The target was the head-to-tail stopper.

Target sequence: MARRDRLARWWRHKVTVQRHKGEGAYGPVFETAVPVMAAIDDKARMVRNADGVEVVSSTTVAMPATTPYIPVGSLLTLPPQYGEREARVIACTVADGGTDADHLQVNLE

Starting minibinder sequence: SIYKRVKELEKELKEFIKKLGISEKVIELILEKFREGAKKLAGLSPLGFYYIYLVNKILKKAGYSDEIIKAVLNKMFDFFMEIFDEADAANQ

The two are predicted to dock like this:
Amino acid sequence: MARRDRLARWWRHKVTVQRHKGEGAYGPVFETAVPVMAAIDDKARMVRNADGVEVVSSTTVAMPATTPYIPVGSLLTLPPQYGEREARVIACTVADGGTDADHLQVNLE
Amino acid sequence: SIYKRVKELEKELKEFIKKLGISEKVIELILEKFREGAKKLAGLSPLGFYYIYLVNKILKKAGYSDEIIKAVLNKMFDFFMEIFDEADAANQ
């Protein structure tokens, strides 16, 4: 039934994801935090944000293909070796080429 | 060395995709993405696998069949896993 995730040894870092739920009286409201095992590349790169503007992304985070979509504006908390940095998601890409390399990828502020 | 192995795998990939009838121009685009992804994996950056997704986009835009595209992507994945495993083992 479920095939073994051939990228499993790639998911070495634990991140916390709080998906953007909406806006409240005191700013954004998030869903309950959930842990996700992920791969982190802490290297700056240019990305296009939700408004179509090119901005600098500080970090790229890849997660298993089975990870539910992570909306722009969601909050990720990085593990201690990255200072437990909290950062907003500025782009989410579904890498769905139909191969064992499929994954979910987000770019962080 | 991991560098030498990457060069060998690039050559094997080139020969493989030539047999699929992919044009020389598209072959060079694929090899560029392979080198970029391999460099990341050799440095233990797991984001090298993202380059397989980029090759998928190149091949679809170029109009190749799903069968040909899957063959290329699966070969790249197997080679990338080998590079990552070797780099990971060398870091032990």
């Amino acid at each position: 039934m479920a095939r073994r995730d051939r990228l499993a040894r790639w998911w070495r870092h634990k991140v916390t994801v709080q998906r953007h739920k909406g806006e409240g009286a005191y700013g954004p409201v998030f869903e309950t935090a959930v842990p996700v095992m992920a791969a982190i590349d802490d290297k700056a790169r240019m990305v296009r944000n939700a408004d179509g503007v090119e901005v600098v992304s500080s970090t790229t985070v890849a997660m298993p293909a089975t990870t539910p979509y992570i909306p722009v504006g969601s909050l990720l908390t990085l593990p201690p070796q990255y200072g437990e940095r909290e950062a907003r998601v500025i782009a989410c890409t579904v890498a769905d080429g139909g191969t064992d390399a499929d994954h979910l990828q987000v770019n962080l502020e | 060395s991991i560098y030498k192995r990457v060069k060998e795998l690039e050559k094997e990939l080139k020969e493989f995709i030539k047999k699929l009838g992919i044009s020389e121009k598209v072959i060079e685009l694929i090899l560029e993405k392979f080198r970029e992804g391999a460099k990341k994996l050799a440095g233990l950056s797991p984001l090298g696998f993202y380059y397989i997704y980029l090759v998928n986009k190149i091949l679809k835009k170029a109009g190749y069949s799903d069968e040909i595209i899957k063959a290329v992507l699966n070969k790249m994945f197997d080679f990338f896993m080998e590079i990552f495993d070797e780099a990971d083992a060398a870091n032990q």

All structures and binding outcomes here were predicted by a model, and none was measured in an assay.

The first trial changed the binder's tyrosine 50 to threonine and aspartate 85 to glutamate, and the predicted effect was negative. Tyr50 had rested against target His103 and Gln105, while Asp85 had formed a salt bridge with target Arg9. The mutant could not be placed reliably on the target. Glutamate kept the charge, so the lost aromatic ring was the likelier cause.

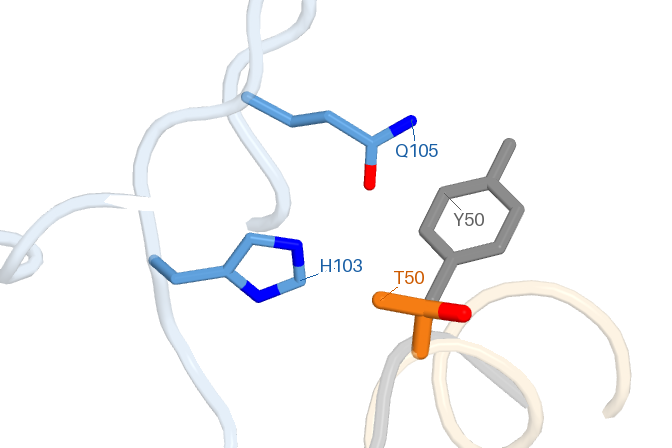
Binder tyrosine 50 to threonine near target His103 and Gln105, with the old side chain gray, the new one orange and target residues blue. Dashes in these pictures mark polar contacts in a single prediction; only those that persist from model to model count as bonds in the text.

Trial 2 combined lysine 7 to glutamate, tyrosine 53 to aspartate and phenylalanine 77 to tyrosine, and was predicted to impair binding severely. Binder Lys7 had no stable partner, but Tyr53 had covered target Thr93 and Ala95, and Phe77 had touched target Arg6, Leu7, Asp100 and Ala101. No dependable complex emerged, perhaps because a carboxylate and a hydroxyl were costly to bury there.

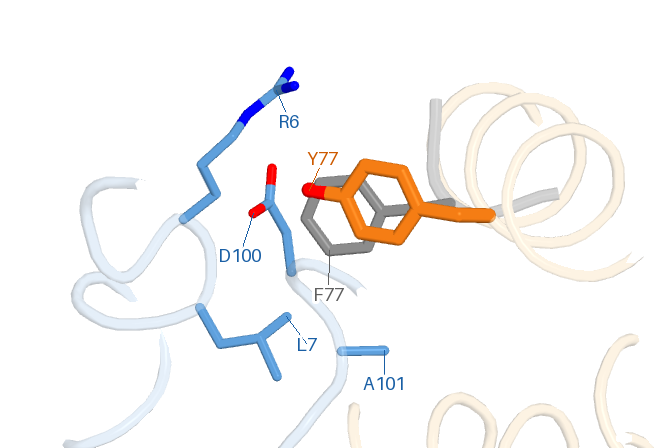
Binder phenylalanine 77 to tyrosine, with target Arg6, Leu7, Asp100 and Ala101.

Isoleucine 17 to alanine, asparagine 56 to phenylalanine and phenylalanine 77 to leucine gave a better predicted binder in trial 3, and it became the running best. Position 17 made no lasting contact in either form. Phe56 lay against target Gly97 as asparagine had, plausibly covering more backbone, while Leu77 retained only target Asp100. Binder Tyr53 exchanged target Thr93 for Asp96, and binder Leu73 gained target Gly97. No single mutation could be credited.

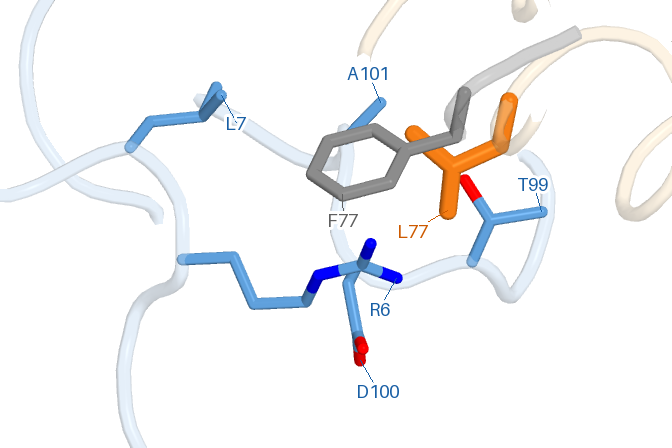
Binder phenylalanine 77 to leucine, with target Arg6, Leu7, Thr99, Asp100 and Ala101.

In trial 4, leucine 47 to methionine and phenylalanine 49 to tyrosine were predicted to diminish binding greatly. Met47 kept target Asp41 but lost Thr60, and position 49 moved from target Leu7 to Trp10, Ala62 and His103. The binder shifted, taking its Tyr50 away from target His103 and Gln105. These modest chemical changes apparently disturbed the seating of the third helix.

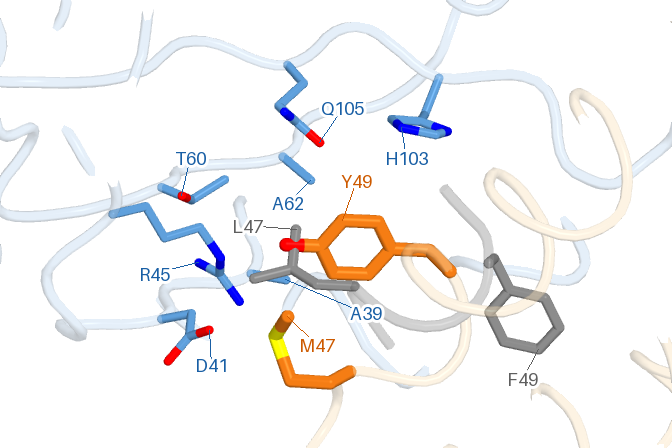
Binder leucine 47 to methionine and phenylalanine 49 to tyrosine, near target Asp41, Thr60, Ala62 and His103.

Trial 5 changed tyrosine 50 to serine and leucine 77 to tyrosine, with a strongly negative predicted effect. Tyr50 had spanned target Ala95, His103 and Gln105, and Leu77 had met target Asp100. The new arrangement was uncertain, but serine was probably too small to cover that stretch of the target's strands.

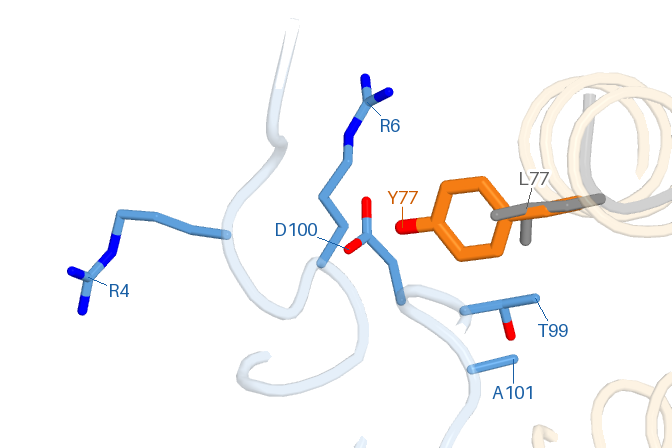
Binder leucine 77 to tyrosine, near target Arg6, Thr99, Asp100 and Ala101.

Proline 46 to methionine, tyrosine 53 to leucine and aspartate 85 to tyrosine made trial 6 far inferior by the score. Pro46 had nestled against target Trp10 and Ala39, Tyr53 had touched target Ala95 and Asp96, and Asp85 had paired with target Arg9. Two rings and a complementary charge were lost together, and without a trustworthy complex their roles could not be separated.

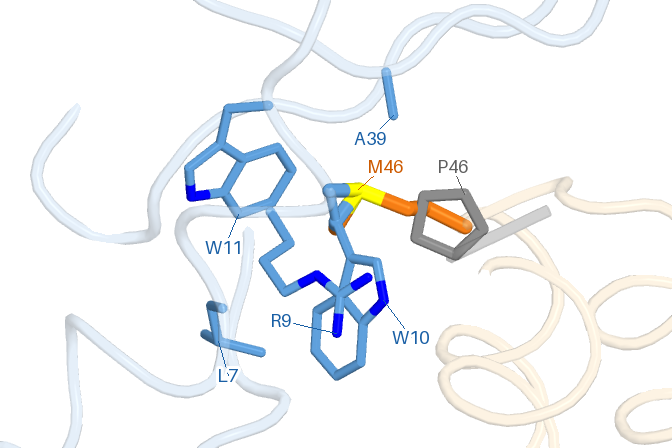
Binder proline 46 to methionine, near target Arg9, Trp10 and Ala39.

Trial 7, leucine 47 to proline with leucine 73 to methionine, produced a much poorer predicted binder. Leu47 had contacted target Asp41 and Thr60, and Leu73 target Gly97 and Thr99. The model found no convincing placement. A second proline directly after binder Pro46 may have distorted the start of the third helix.

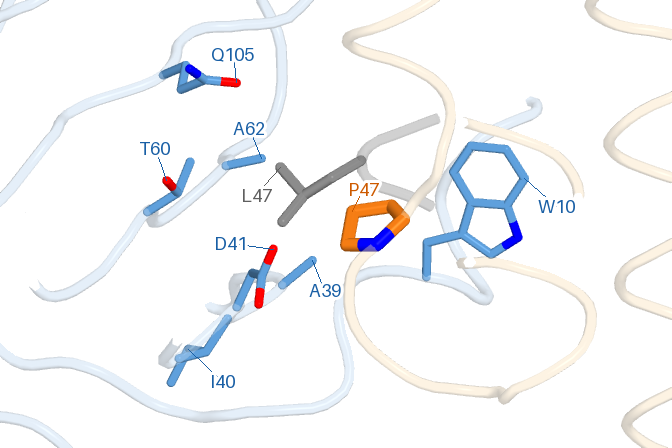
Binder leucine 47 to proline, near target Trp10, Asp41 and Thr60.

Trial 8 brought together phenylalanine 56 to leucine, leucine 73 to phenylalanine and aspartate 88 to glycine, which were predicted to impair binding sharply. Phe56 and Leu73 had shared target Gly97, whereas Asp88 had no persistent contact in the running best. The mutant's position was unresolved. Swapping the aromatic and aliphatic side chains may have spoiled the fit around the target loop, and glycine may have loosened the binder's fourth helix.

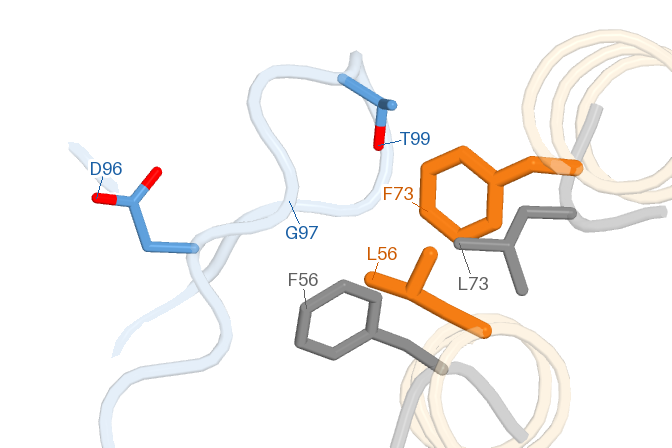
Binder phenylalanine 56 to leucine and leucine 73 to phenylalanine, with target Asp96, Gly97 and Thr99.

For proline 46 to methionine and leucine 77 to histidine, in trial 9, the predicted effect was heavily negative. A long, flexible chain replaced the compact proline beside target Trp10 and Ala39, and a polar ring replaced the leucine beside target Asp100. Either could have explained why no reliable complex was modelled.

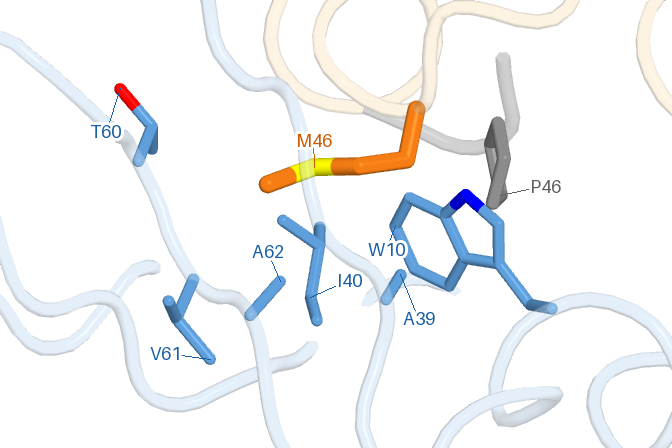
Binder proline 46 to methionine, near target Trp10, Ala39, Thr60 and Ala62.

Leucine 47 to isoleucine and phenylalanine 84 to alanine were predicted to boost binding in trial 10, and both were carried forward. Ile47 still met target Asp41 and Thr60, and Ala84 still touched target Trp10. Binder Asp88 gained a salt bridge with target Arg9, while binder Tyr50 lost target His103. The smaller residue at 84 may have let the fourth helix settle better, although neither mutation was tested alone.

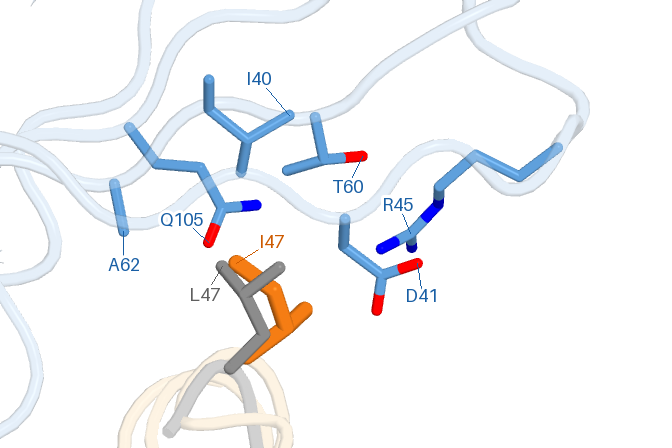
Binder leucine 47 to isoleucine, near target Asp41, Arg45 and Thr60.

Trial 11 changed isoleucine 68 to lysine and aspartate 88 to glutamate; it was superior by the score and became the running best. Position 68 had no regular partner before or after. Where Asp88 had reached only target Arg9, Glu88 formed salt bridges with target Arg9 and Arg12 and a hydrogen bond with target Trp10. Its extra methylene offered a likely explanation, though Lys68 may have helped indirectly. Binder Tyr50 also gained target Ala95 and His103, while binder Ile52 drew back from target Ala101.

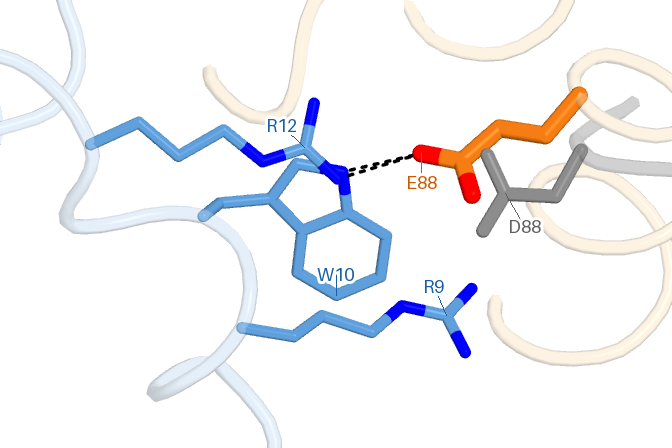
Binder aspartate 88 to glutamate, with target Arg9, Trp10 and Arg12.

In trial 12, isoleucine 47 to aspartate, tyrosine 53 to glutamate and phenylalanine 56 to serine were predicted to diminish binding drastically. Ile47 had adjoined target Asp41 and Thr60, Tyr53 target Thr93, Ala95 and Asp96, and Phe56 target Gly97. No clear binding mode remained. Each new acid was plausibly repelled by a target aspartate, and serine offered little packing surface.

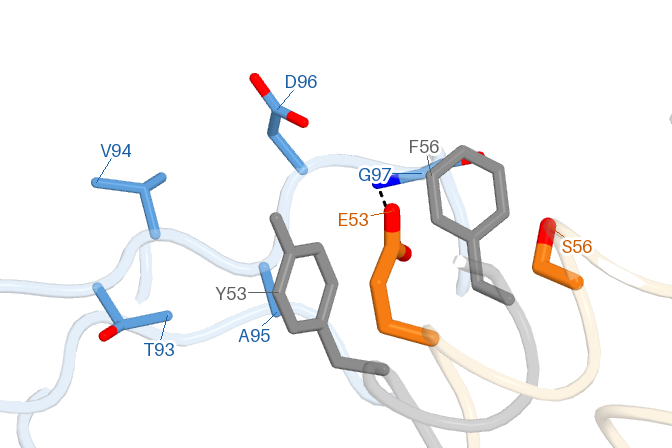
Binder tyrosine 53 to glutamate and phenylalanine 56 to serine, with target Thr93 through Gly97.

Tyrosine 53 to methionine and glutamate 88 to phenylalanine yielded a far poorer predicted binder in trial 13. Met53 kept target Ala95 and Asp96 but traded Thr93 for Gly97. Phe88 leaned on target Arg9 and Trp10 without glutamate's salt bridges or hydrogen bond. Losing those polar interactions probably mattered, and losing the ring at 53 may have too.

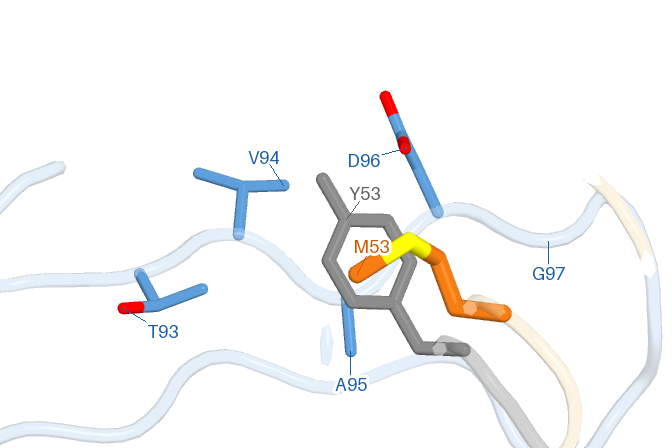
Binder tyrosine 53 to methionine, with target Thr93 through Gly97.

Trial 14 paired isoleucine 52 to histidine with leucine 77 to glutamate and was inferior by the score. Ile52 had only grazed target Thr99 and Ala101, whereas His52 pressed against that threonine. Leu77 had sat among target Arg6, Asp100 and Ala101. Glu77 formed a salt bridge with the arginine but also approached the aspartate, whose repulsion may have offset the gain. Binder Tyr53 added a hydrogen bond to the backbone of target Val94, but binder Tyr50 and Leu73 both lost packing.

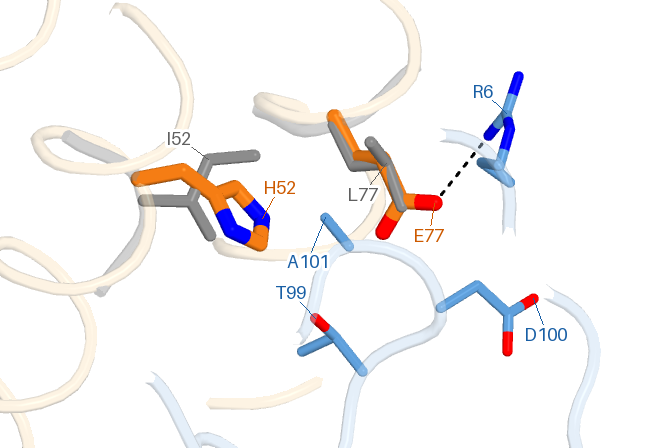
Binder isoleucine 52 to histidine and leucine 77 to glutamate, with target Arg6, Thr99, Asp100 and Ala101.

The predicted effect of tyrosine 50 to threonine and phenylalanine 56 to glutamate, in trial 15, was strongly negative. Thr50 held target His103 but no longer reached Ala95 or Gln105. Glu56 merely brushed target Asp96 and Gly97, and binder Ser45 lost its hydrogen bond to target Asp41. Removing both rings seemed to leave the third helix poorly supported.

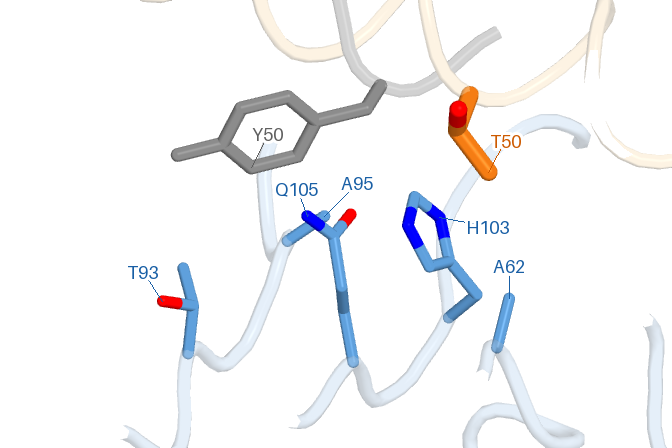
Binder tyrosine 50 to threonine, near target Ala95, His103 and Gln105.

Trial 16 changed tyrosine 50 to serine, phenylalanine 56 to glutamate and methionine 81 to aspartate, and was predicted to impair binding greatly. Ser50 scarcely reached target His103 and Gln105. Glu56 left target Gly97 and hydrogen-bonded to target Thr99, close to the like charge of target Asp102. Met81 had lain against target Arg6 and Trp10, while Asp81 formed salt bridges with target Arg6 and Arg9. The new polar contacts apparently could not make up for the lost packing.

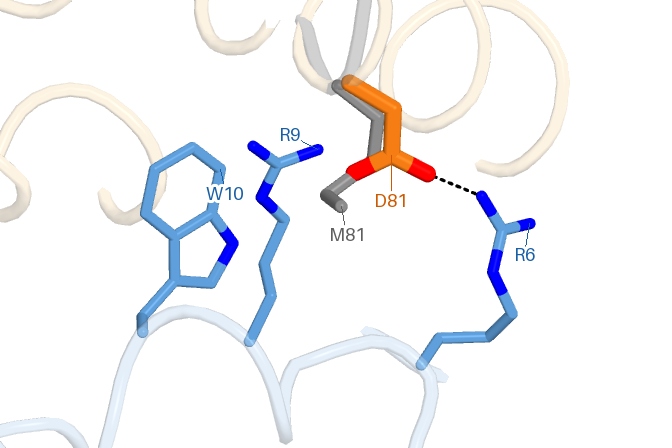
Binder methionine 81 to aspartate, with target Arg6, Arg9 and Trp10 and the old binder laid onto the new pose.

The overall best came from trial 11, a far better predicted binder than the start, with a confidently modelled interface. It carried Ala17, Phe56 and Leu77 from trial 3, Ile47 and Ala84 from trial 10, and Lys68 and Glu88 from trial 11.

Final sequence: SIYKRVKELEKELKEFAKKLGISEKVIELILEKFREGAKKLAGLSPIGFYYIYLVFKILKKAGYSDEKIKAVLNKMLDFFMEIADEAEAANQ

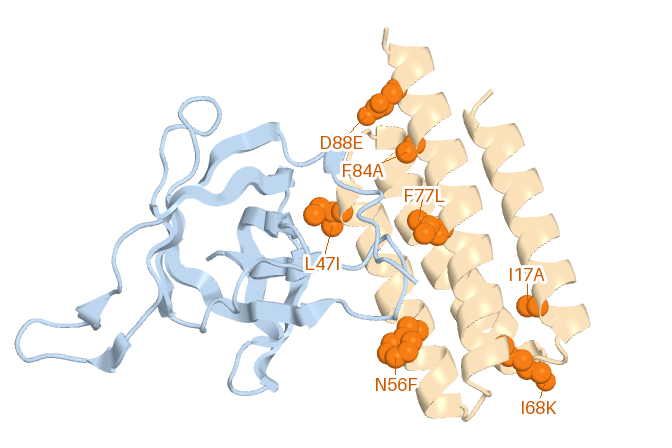
The final complex, with the target pale blue, the binder pale orange and side chains that differ from the start as orange spheres.

The predictions favored close packing along the binder's third helix: compact Pro46 on target Trp10, branched Ile47 on target Asp41 and Thr60, and Phe49 on target Leu7, Trp10 and Ala101. They also favored aromatic rings at binder positions 50, 53 and 56, covering target His103, Gln105 and the stretch from Thr93 to Gly97. Binder Lys40 and Ser45, never mutated, supplied polar partners for target Asp41.

On the fourth helix, they favored leucines at 73 and 77 against the target loop from Gly97 to Ala101, and nonpolar Met81 and small Ala84 beside target Trp10. Acids at binder positions 78, 85 and 88 matched target Arg6, Arg9 and Arg12, with glutamate giving extra reach at 88.

Predicted binding fell in designs that replaced binder Pro46, removed the rings at 50, 53 or 56, or put acids at packing positions, notably near target aspartates. Every trial combined mutations, so these preferences for individual positions remained inferences.